The target is an EthD family reductase from a Thermoproteota archaeon. The site of interest spans a helical stretch, a neighbouring strand and the loop that joins them, and the binder is a helical miniprotein of 87 residues. All structures and outcomes here come from computation, with nothing measured in the lab.

The target's sequence is: MYKIFVIYPKPSNVQSFDEHYEKVHIELVKRLPKLKKLRINKIIGTPTGEAEYYLIAELLFDSKQDLETALNSKEMKEAARDAMKISEGKMKVFFAEEYEKV

The starting binder is: REELREKLREVLEEIEELVEEAEEDMSPRELFFSVMNVFMEKFADESEEIRRLIFDELFEAWDEIGSLDGFSLDSVREIVEELEERI

Predicted structure:
Amino acid sequence: MYKIFVIYPKPSNVQSFDEHYEKVHIELVKRLPKLKKLRINKIIGTPTGEAEYYLIAELLFDSKQDLETALNSKEMKEAARDAMKISEGKMKVFFAEEYEKV
Amino acid sequence: REELREKLREVLEEIEELVEEAEEDMSPRELFFSVMNVFMEKFADESEEIRRLIFDELFEAWDEIGSLDGFSLDSVREIVEELEERI
């Protein structure tokens, strides 16, 4: 599977961020074409204490072509614009191929 | 101001190197989001106003071309030039 990682640093107002993410942002992401699954990971800490990052979203796709289709969509433009707004311009995006080892 | 323009030139150089060093051609979509990451990392310690200006310019470039299929290194050069005038 292919995925997009969207990494959010700790927001200035965590409560406001959480409310908007849950009520607005997730709905924008769900509109993406070819999206198979959305995984949301809230960072609970590090071995040394405070974490630099607050939330990591994983957007899963069945193929690289499906990922490319989503990236080109108007729905992705809307979702990315909202993500940049709520991350105060600090989010990071990575593309990855997922594979599993035993 | 002059420090910000130096950062813009550094961003352009980093992106040019990234494109040259890629063993496989980057898709325009991969390029756009790589460019976004490079800009956001370079300006992470700047004010929200500056980061918003960069973000707005990136998405204006996307809006203007209508599709990331047309996004290229030339698009990046134009974004840097526009930011240099606005900063």

In the starting model, the binder's second helix lies against target L71, M84, V93 and F95. Its third helix meets the target from M76 to K90, and the loop that follows hydrogen-bonds to target N72. Each variant is made from the working design, the best so far, and compared with it. Replacements are always in the binder.

What happens with F33->N and R51->F together? Binder F33 rests on target L71 and F95, while R51 hydrogen-bonds to the backbone of target E88 and lies against K90. The variant underperforms in silico, and the model finds no convincing placement for it. Losing either the aromatic packing or the hydrogen bond could be responsible.

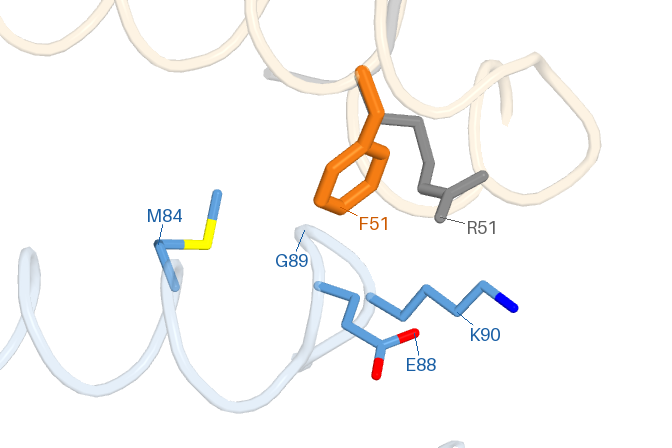
R51->F near target M84, E88, G89 and K90, with the variant laid onto the starting pose, the old side chain gray, the new one orange and target residues blue. These views use one predicted model apiece and draw its polar contacts as dashes; only those that persist from model to model count as bonds in the text.

How does E30->I fare? Binder E30 touches target F95 and forms a salt bridge with K64, but also sits near the negative E68. This variant outperforms the start in silico and becomes the working design. Isoleucine keeps the F95 contact and gives up both charge interactions. A hydrophobic neighbour for the ring, with no repulsion from E68, seems to be worth more than the salt bridge.

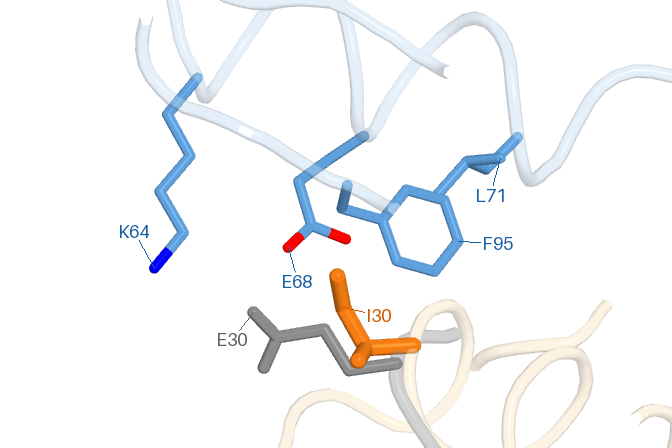
E30->I with target K64, E68, L71 and F95.

What about N37->R, where the asparagine hydrogen-bonds to the backbone of target V93? It underperforms in silico. Arginine finds no lasting partner, and binder M36 loses touch with target M91. A short amide probably meets the strand's backbone at a distance that a long side chain cannot easily match.

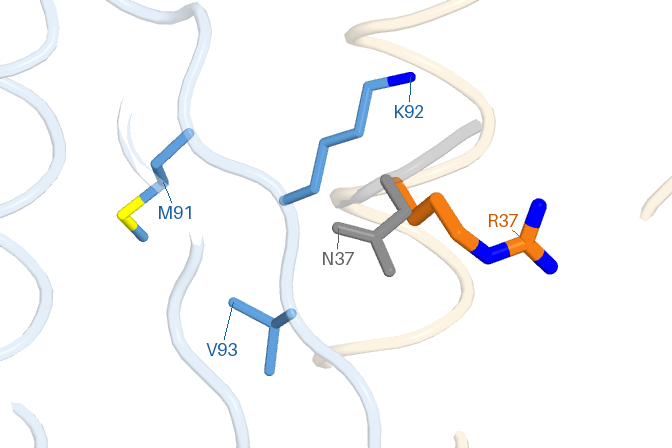
N37->R with target M91, K92 and V93.

Where does pairing I30->E with F59->N lead? Binder I30 touches target F95, and F59 lies across target K77, A80 and R81. The pair underperforms by a wide margin in silico, with no dependable binding pose. The starting design had E30 and still docked, so suspicion falls on F59->N, which takes a broad nonpolar surface away from the target helix.

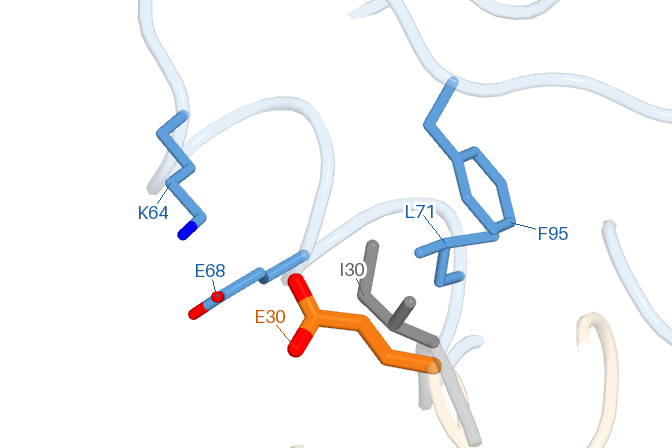
I30->E with target K64, E68, L71 and F95.

How does R29->F compare? Binder R29 lies along target E68, L71 and N72 and forms a salt bridge with E68. In silico, the variant underperforms. Phenylalanine touches the same residues but cannot pair with the charge, and binder S27 loses its hydrogen bond to target E68. A bulky ring may disturb this polar corner.

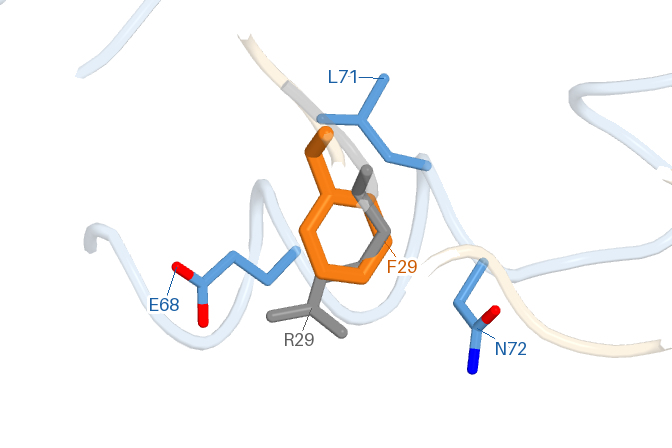
R29->F with target E68, L71 and N72.

What does I30->A do to a position that leans on target F95? It underperforms badly in silico, and the complex no longer settles into a clear arrangement. Both isoleucine and glutamate reach F95, so alanine is probably too short to fill the space.

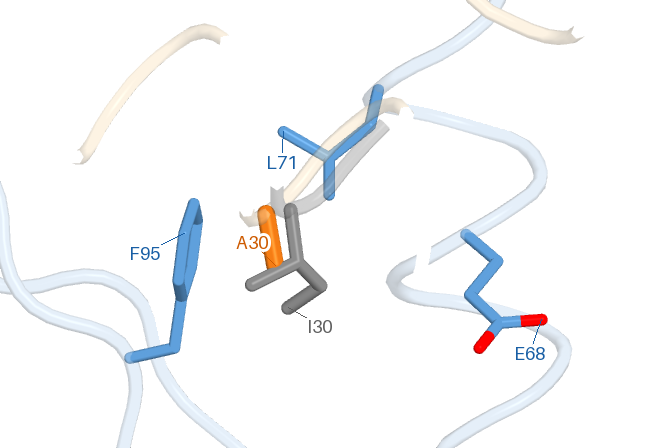
I30->A with target E68, L71 and F95.

How does the interface take F33->L, at the ring that touches target L71 and F95? This variant underperforms heavily in silico and cannot be placed with confidence. Leucine is hydrophobic too, which suggests that the site depends on the size and flat shape of phenylalanine.

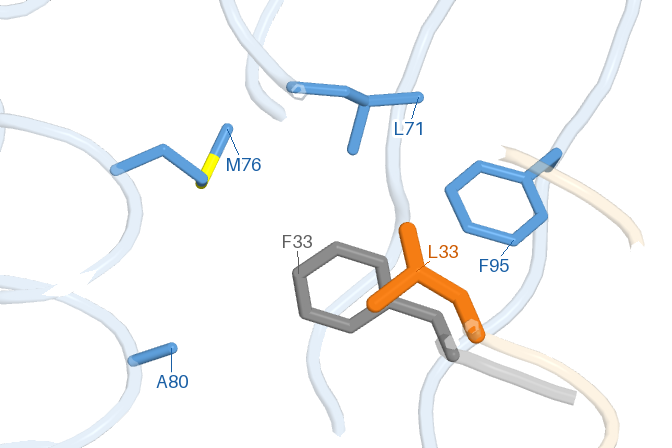
F33->L with target L71, M76, A80 and F95.

What comes of A61->T, at a third-helix position with no consistent target contact? It outperforms the working design in silico and is carried forward. Threonine stays clear of the target as well, while binder F55 gains a contact with target G89 and F59 loses one with K77. The helix may shift a little, but the contacts do not explain the gain.

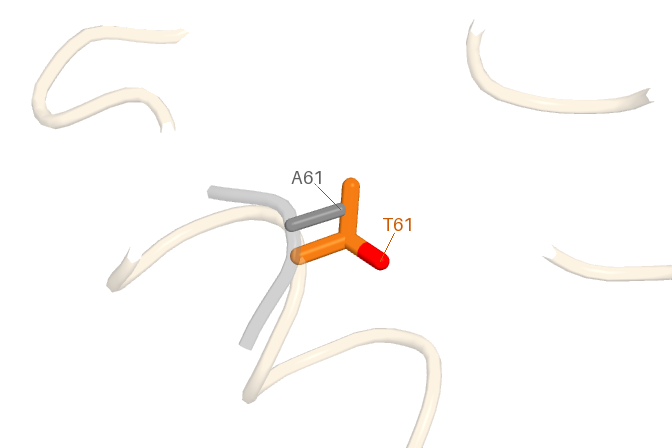
A61->T, with no target residue near enough to draw.

What happens when R29->P comes with L58->M? Binder R29 lies against target E68, L71 and N72, and L58 makes no regular contact with the target. Together they outperform the working design in silico, and both are kept. Proline still touches target L71 and N72, and M58 stays off the interface. Binder F33 now also reaches target M76 and A80, and W62 reaches N72, though M36 loses target M91. Proline is well tolerated in a helix's first turn and may let the binder sit closer, but neither replacement can be credited alone.

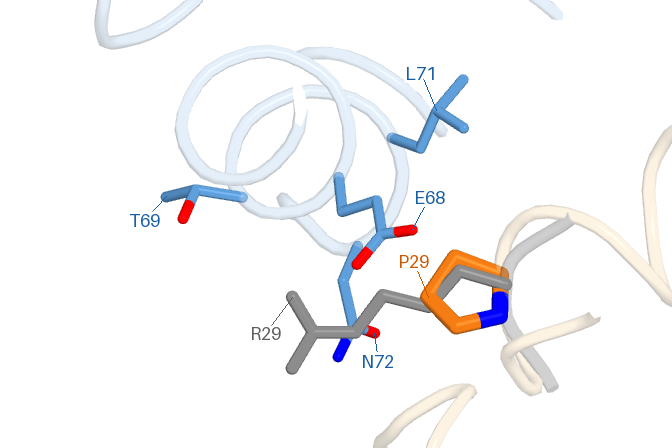
R29->P with target E68, T69, L71 and N72.

What difference does the hydroxyl of F33->Y make? Binder F33 now nestles among target L71, M76, A80 and F95. The variant underperforms sharply in silico. Tyrosine hydrogen-bonds to the backbone of target L71 and still touches L71 and F95, but loses M76 and A80. Binder W62 also loses target M76, and R51 loses G89. The hydroxyl probably keeps the ring from seating fully in this nonpolar pocket.

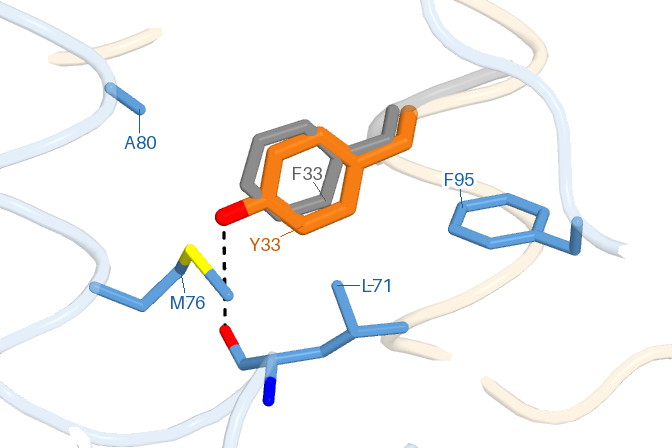
F33->Y with target L71, M76, A80 and F95.

And R52->Y, where the arginine only grazes target K85? It underperforms in silico. Tyrosine hydrogen-bonds to the backbone of target K85 and lies against K85 and E88. Binder R51 gains a backbone hydrogen bond to target G89 and F59 regains K77, but M40 and R51 stop packing against G89. The new contacts at the rim may come at the cost of a snug fit around that loop.

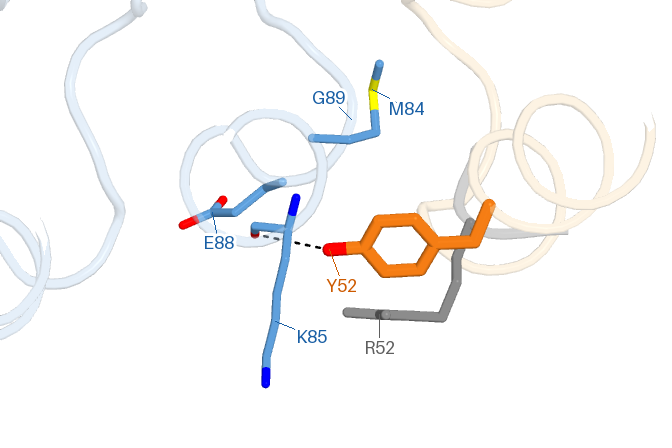
R52->Y with target M84, K85, E88 and G89.

How does N37->L turn out? Binder N37 both touches target V93 and hydrogen-bonds to its backbone. The replacement underperforms in silico by a large margin. Leucine is similar in size and still touches V93, but cannot make the bond, and binder M40 moves from target G89 to M91. Covering a polar backbone group without offering it a partner is a likely cost.

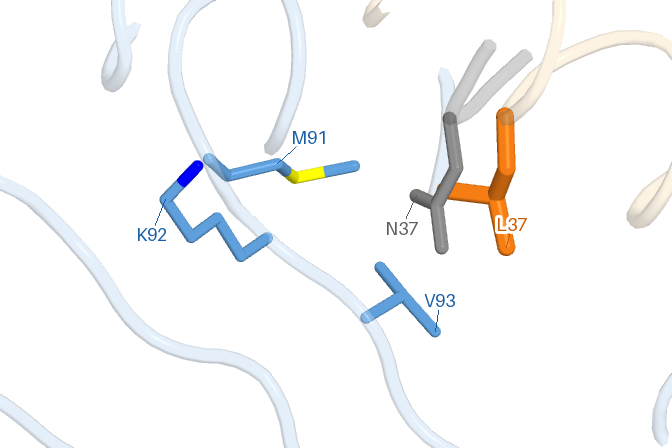
N37->L with target M91, K92 and V93.

What results from R51->E with F59->L? Binder R51 hydrogen-bonds to the backbone of target E88 and lies along G89 and the like-charged K90, while F59 covers target A80, R81 and M84. In silico, the combination underperforms severely. Glutamate forms a salt bridge with target K90 but loses the E88 bond, and leucine keeps only R81. Binder F33, M36 and M40 lose packing too. The new charge pair does not appear to make up for the losses, though the blame cannot be divided between the replacements.

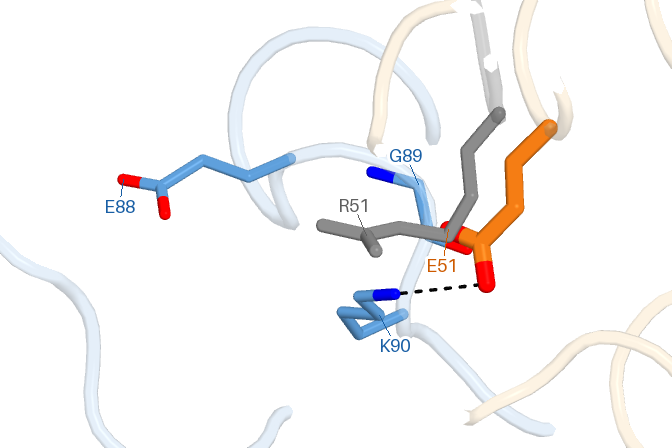
R51->E with target E88, G89 and K90.

How do F33->D and R51->Q fare together? Binder F33 occupies the pocket of target L71, M76, A80 and F95, and R51 holds the backbone of target E88. The variant greatly underperforms in silico, and no reliable pose emerges. A charge in that nonpolar pocket is a plausible cause, given the other results at position 33, but the shorter glutamine may contribute.

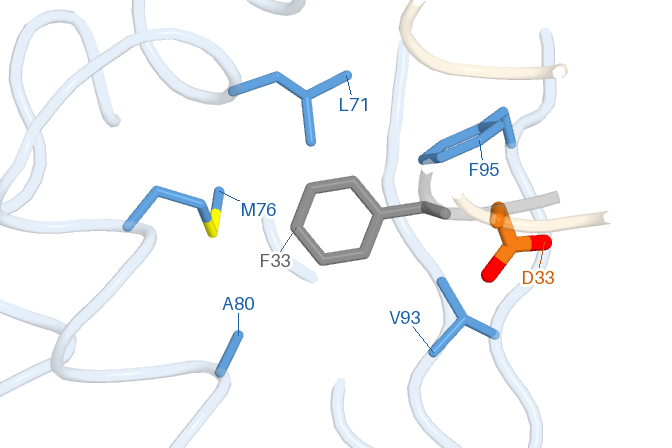
F33->D with target L71, M76, A80, V93 and F95.

What is the effect of F55->A, at a ring that lies against target M84, K85 and G89? The variant outperforms the working design in silico and takes its place. Alanine just brushes target M84, and no new contact accounts for the gain. The ring may have been crowding the target, so touching several residues need not mean that a side chain helps.

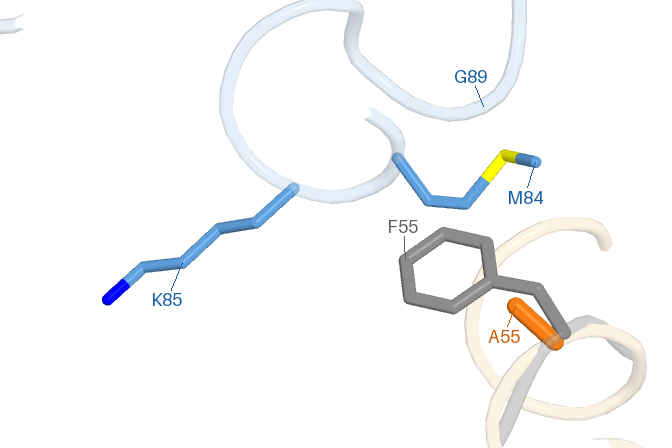
F55->A with target M84, K85 and G89.

What about E48->A, where the glutamate rests against the like-charged target E88? It performs about the same in silico, and the working design keeps E48. Alanine removes the charge and most of the contact. Either the two effects cancel or this peripheral position matters little.

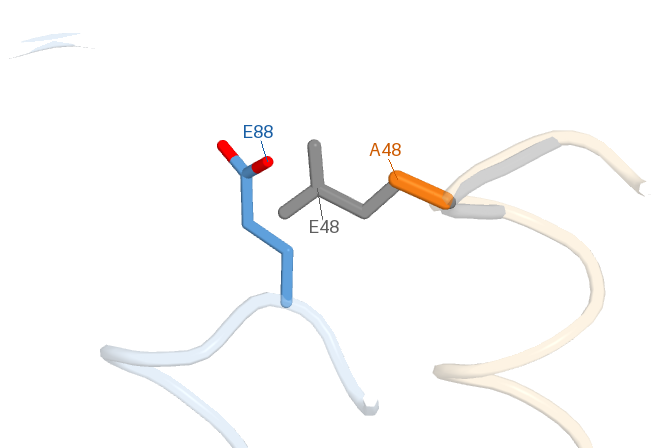
E48->A with target E88.

How does F59->W compare, given that the phenylalanine now lies on target A80 and R81? It underperforms in silico. Tryptophan touches the same residues, but binder W62 loses target M76, and binder D63 loses its salt bridge with target R81. The larger ring seems to push its neighbours out of position.

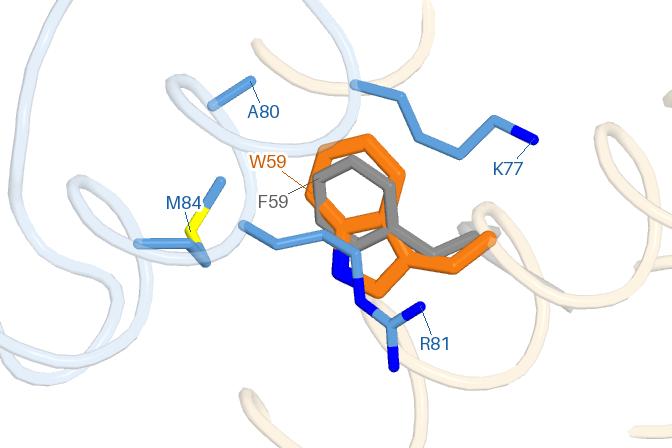
F59->W with target K77, A80, R81 and M84.

What follows from P29->D, where the proline touches target L71 and N72? The variant underperforms substantially in silico. Aspartate touches target E68 and L71, placing one negative charge beside another, and binder I30 loses its contact with E68. Repulsion is the likely reason, echoing the gain when the acid at position 30 was removed.

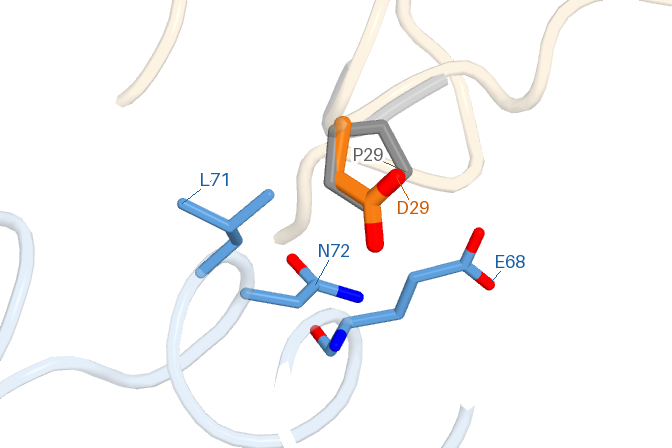
P29->D with target E68, L71 and N72.

What happens with R51->H and W62->S? Binder R51 hydrogen-bonds to the backbone of target E88 and runs along G89 and K90, while W62 spreads over target N72, M76 and K77. This pair underperforms steeply in silico, leaving the binder's position uncertain. Histidine lacks arginine's reach and serine offers little of tryptophan's surface, so either could be responsible.

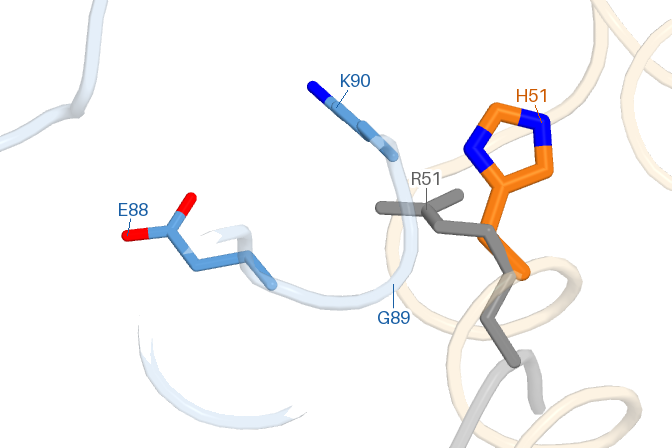
R51->H with target E88, G89 and K90.

The best design overall carries R29->P, E30->I, F55->A, L58->M and A61->T. It far outperforms the start in silico, and its interface is predicted with confidence.

Its sequence is: REELREKLREVLEEIEELVEEAEEDMSPPILFFSVMNVFMEKFADESEEIRRLIADEMFETWDEIGSLDGFSLDSVREIVEELEERI

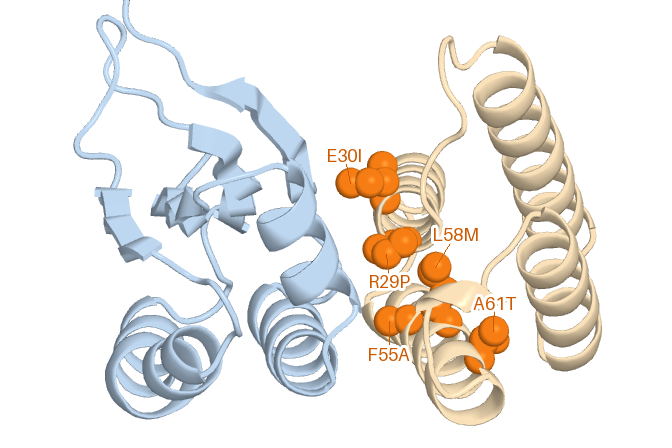
The final complex, with the target in pale blue, the binder in pale orange and the side chains that differ from the start as orange spheres.

For this target, the predictions favor a closely fitted nonpolar core. Binder F33 sits at its centre, among target L71, M76, A80 and F95, where both leucine and tyrosine do much worse. Position 30 favors a hydrophobic side chain long enough to reach target F95, as isoleucine does. Position 59 favors phenylalanine over tryptophan against target A80 and R81. Binder W62 covers target N72, M76 and K77, and M36 and M40 cover target M84, though none of these was changed alone.

Around that core, the predictions favor hydrogen bonds to the target's backbone. The clearest case is binder N37 with target V93. Binder R51 with target E88 may be another, but it was only ever replaced alongside a second residue. The final model also keeps salt bridges from binder D63 to target K77 and R81, and hydrogen bonds from binder S27 to target E68 and from binder L68 and D69 to target N72.

The predictions disfavor acids at binder positions 29 and 30, beside target E68, and aromatic rings at 29, 52 and 55. They favor alanine at 55, and proline at 29 when paired with M58. Threonine at 61 helps without touching the target, so positions away from the interface are worth exploring too.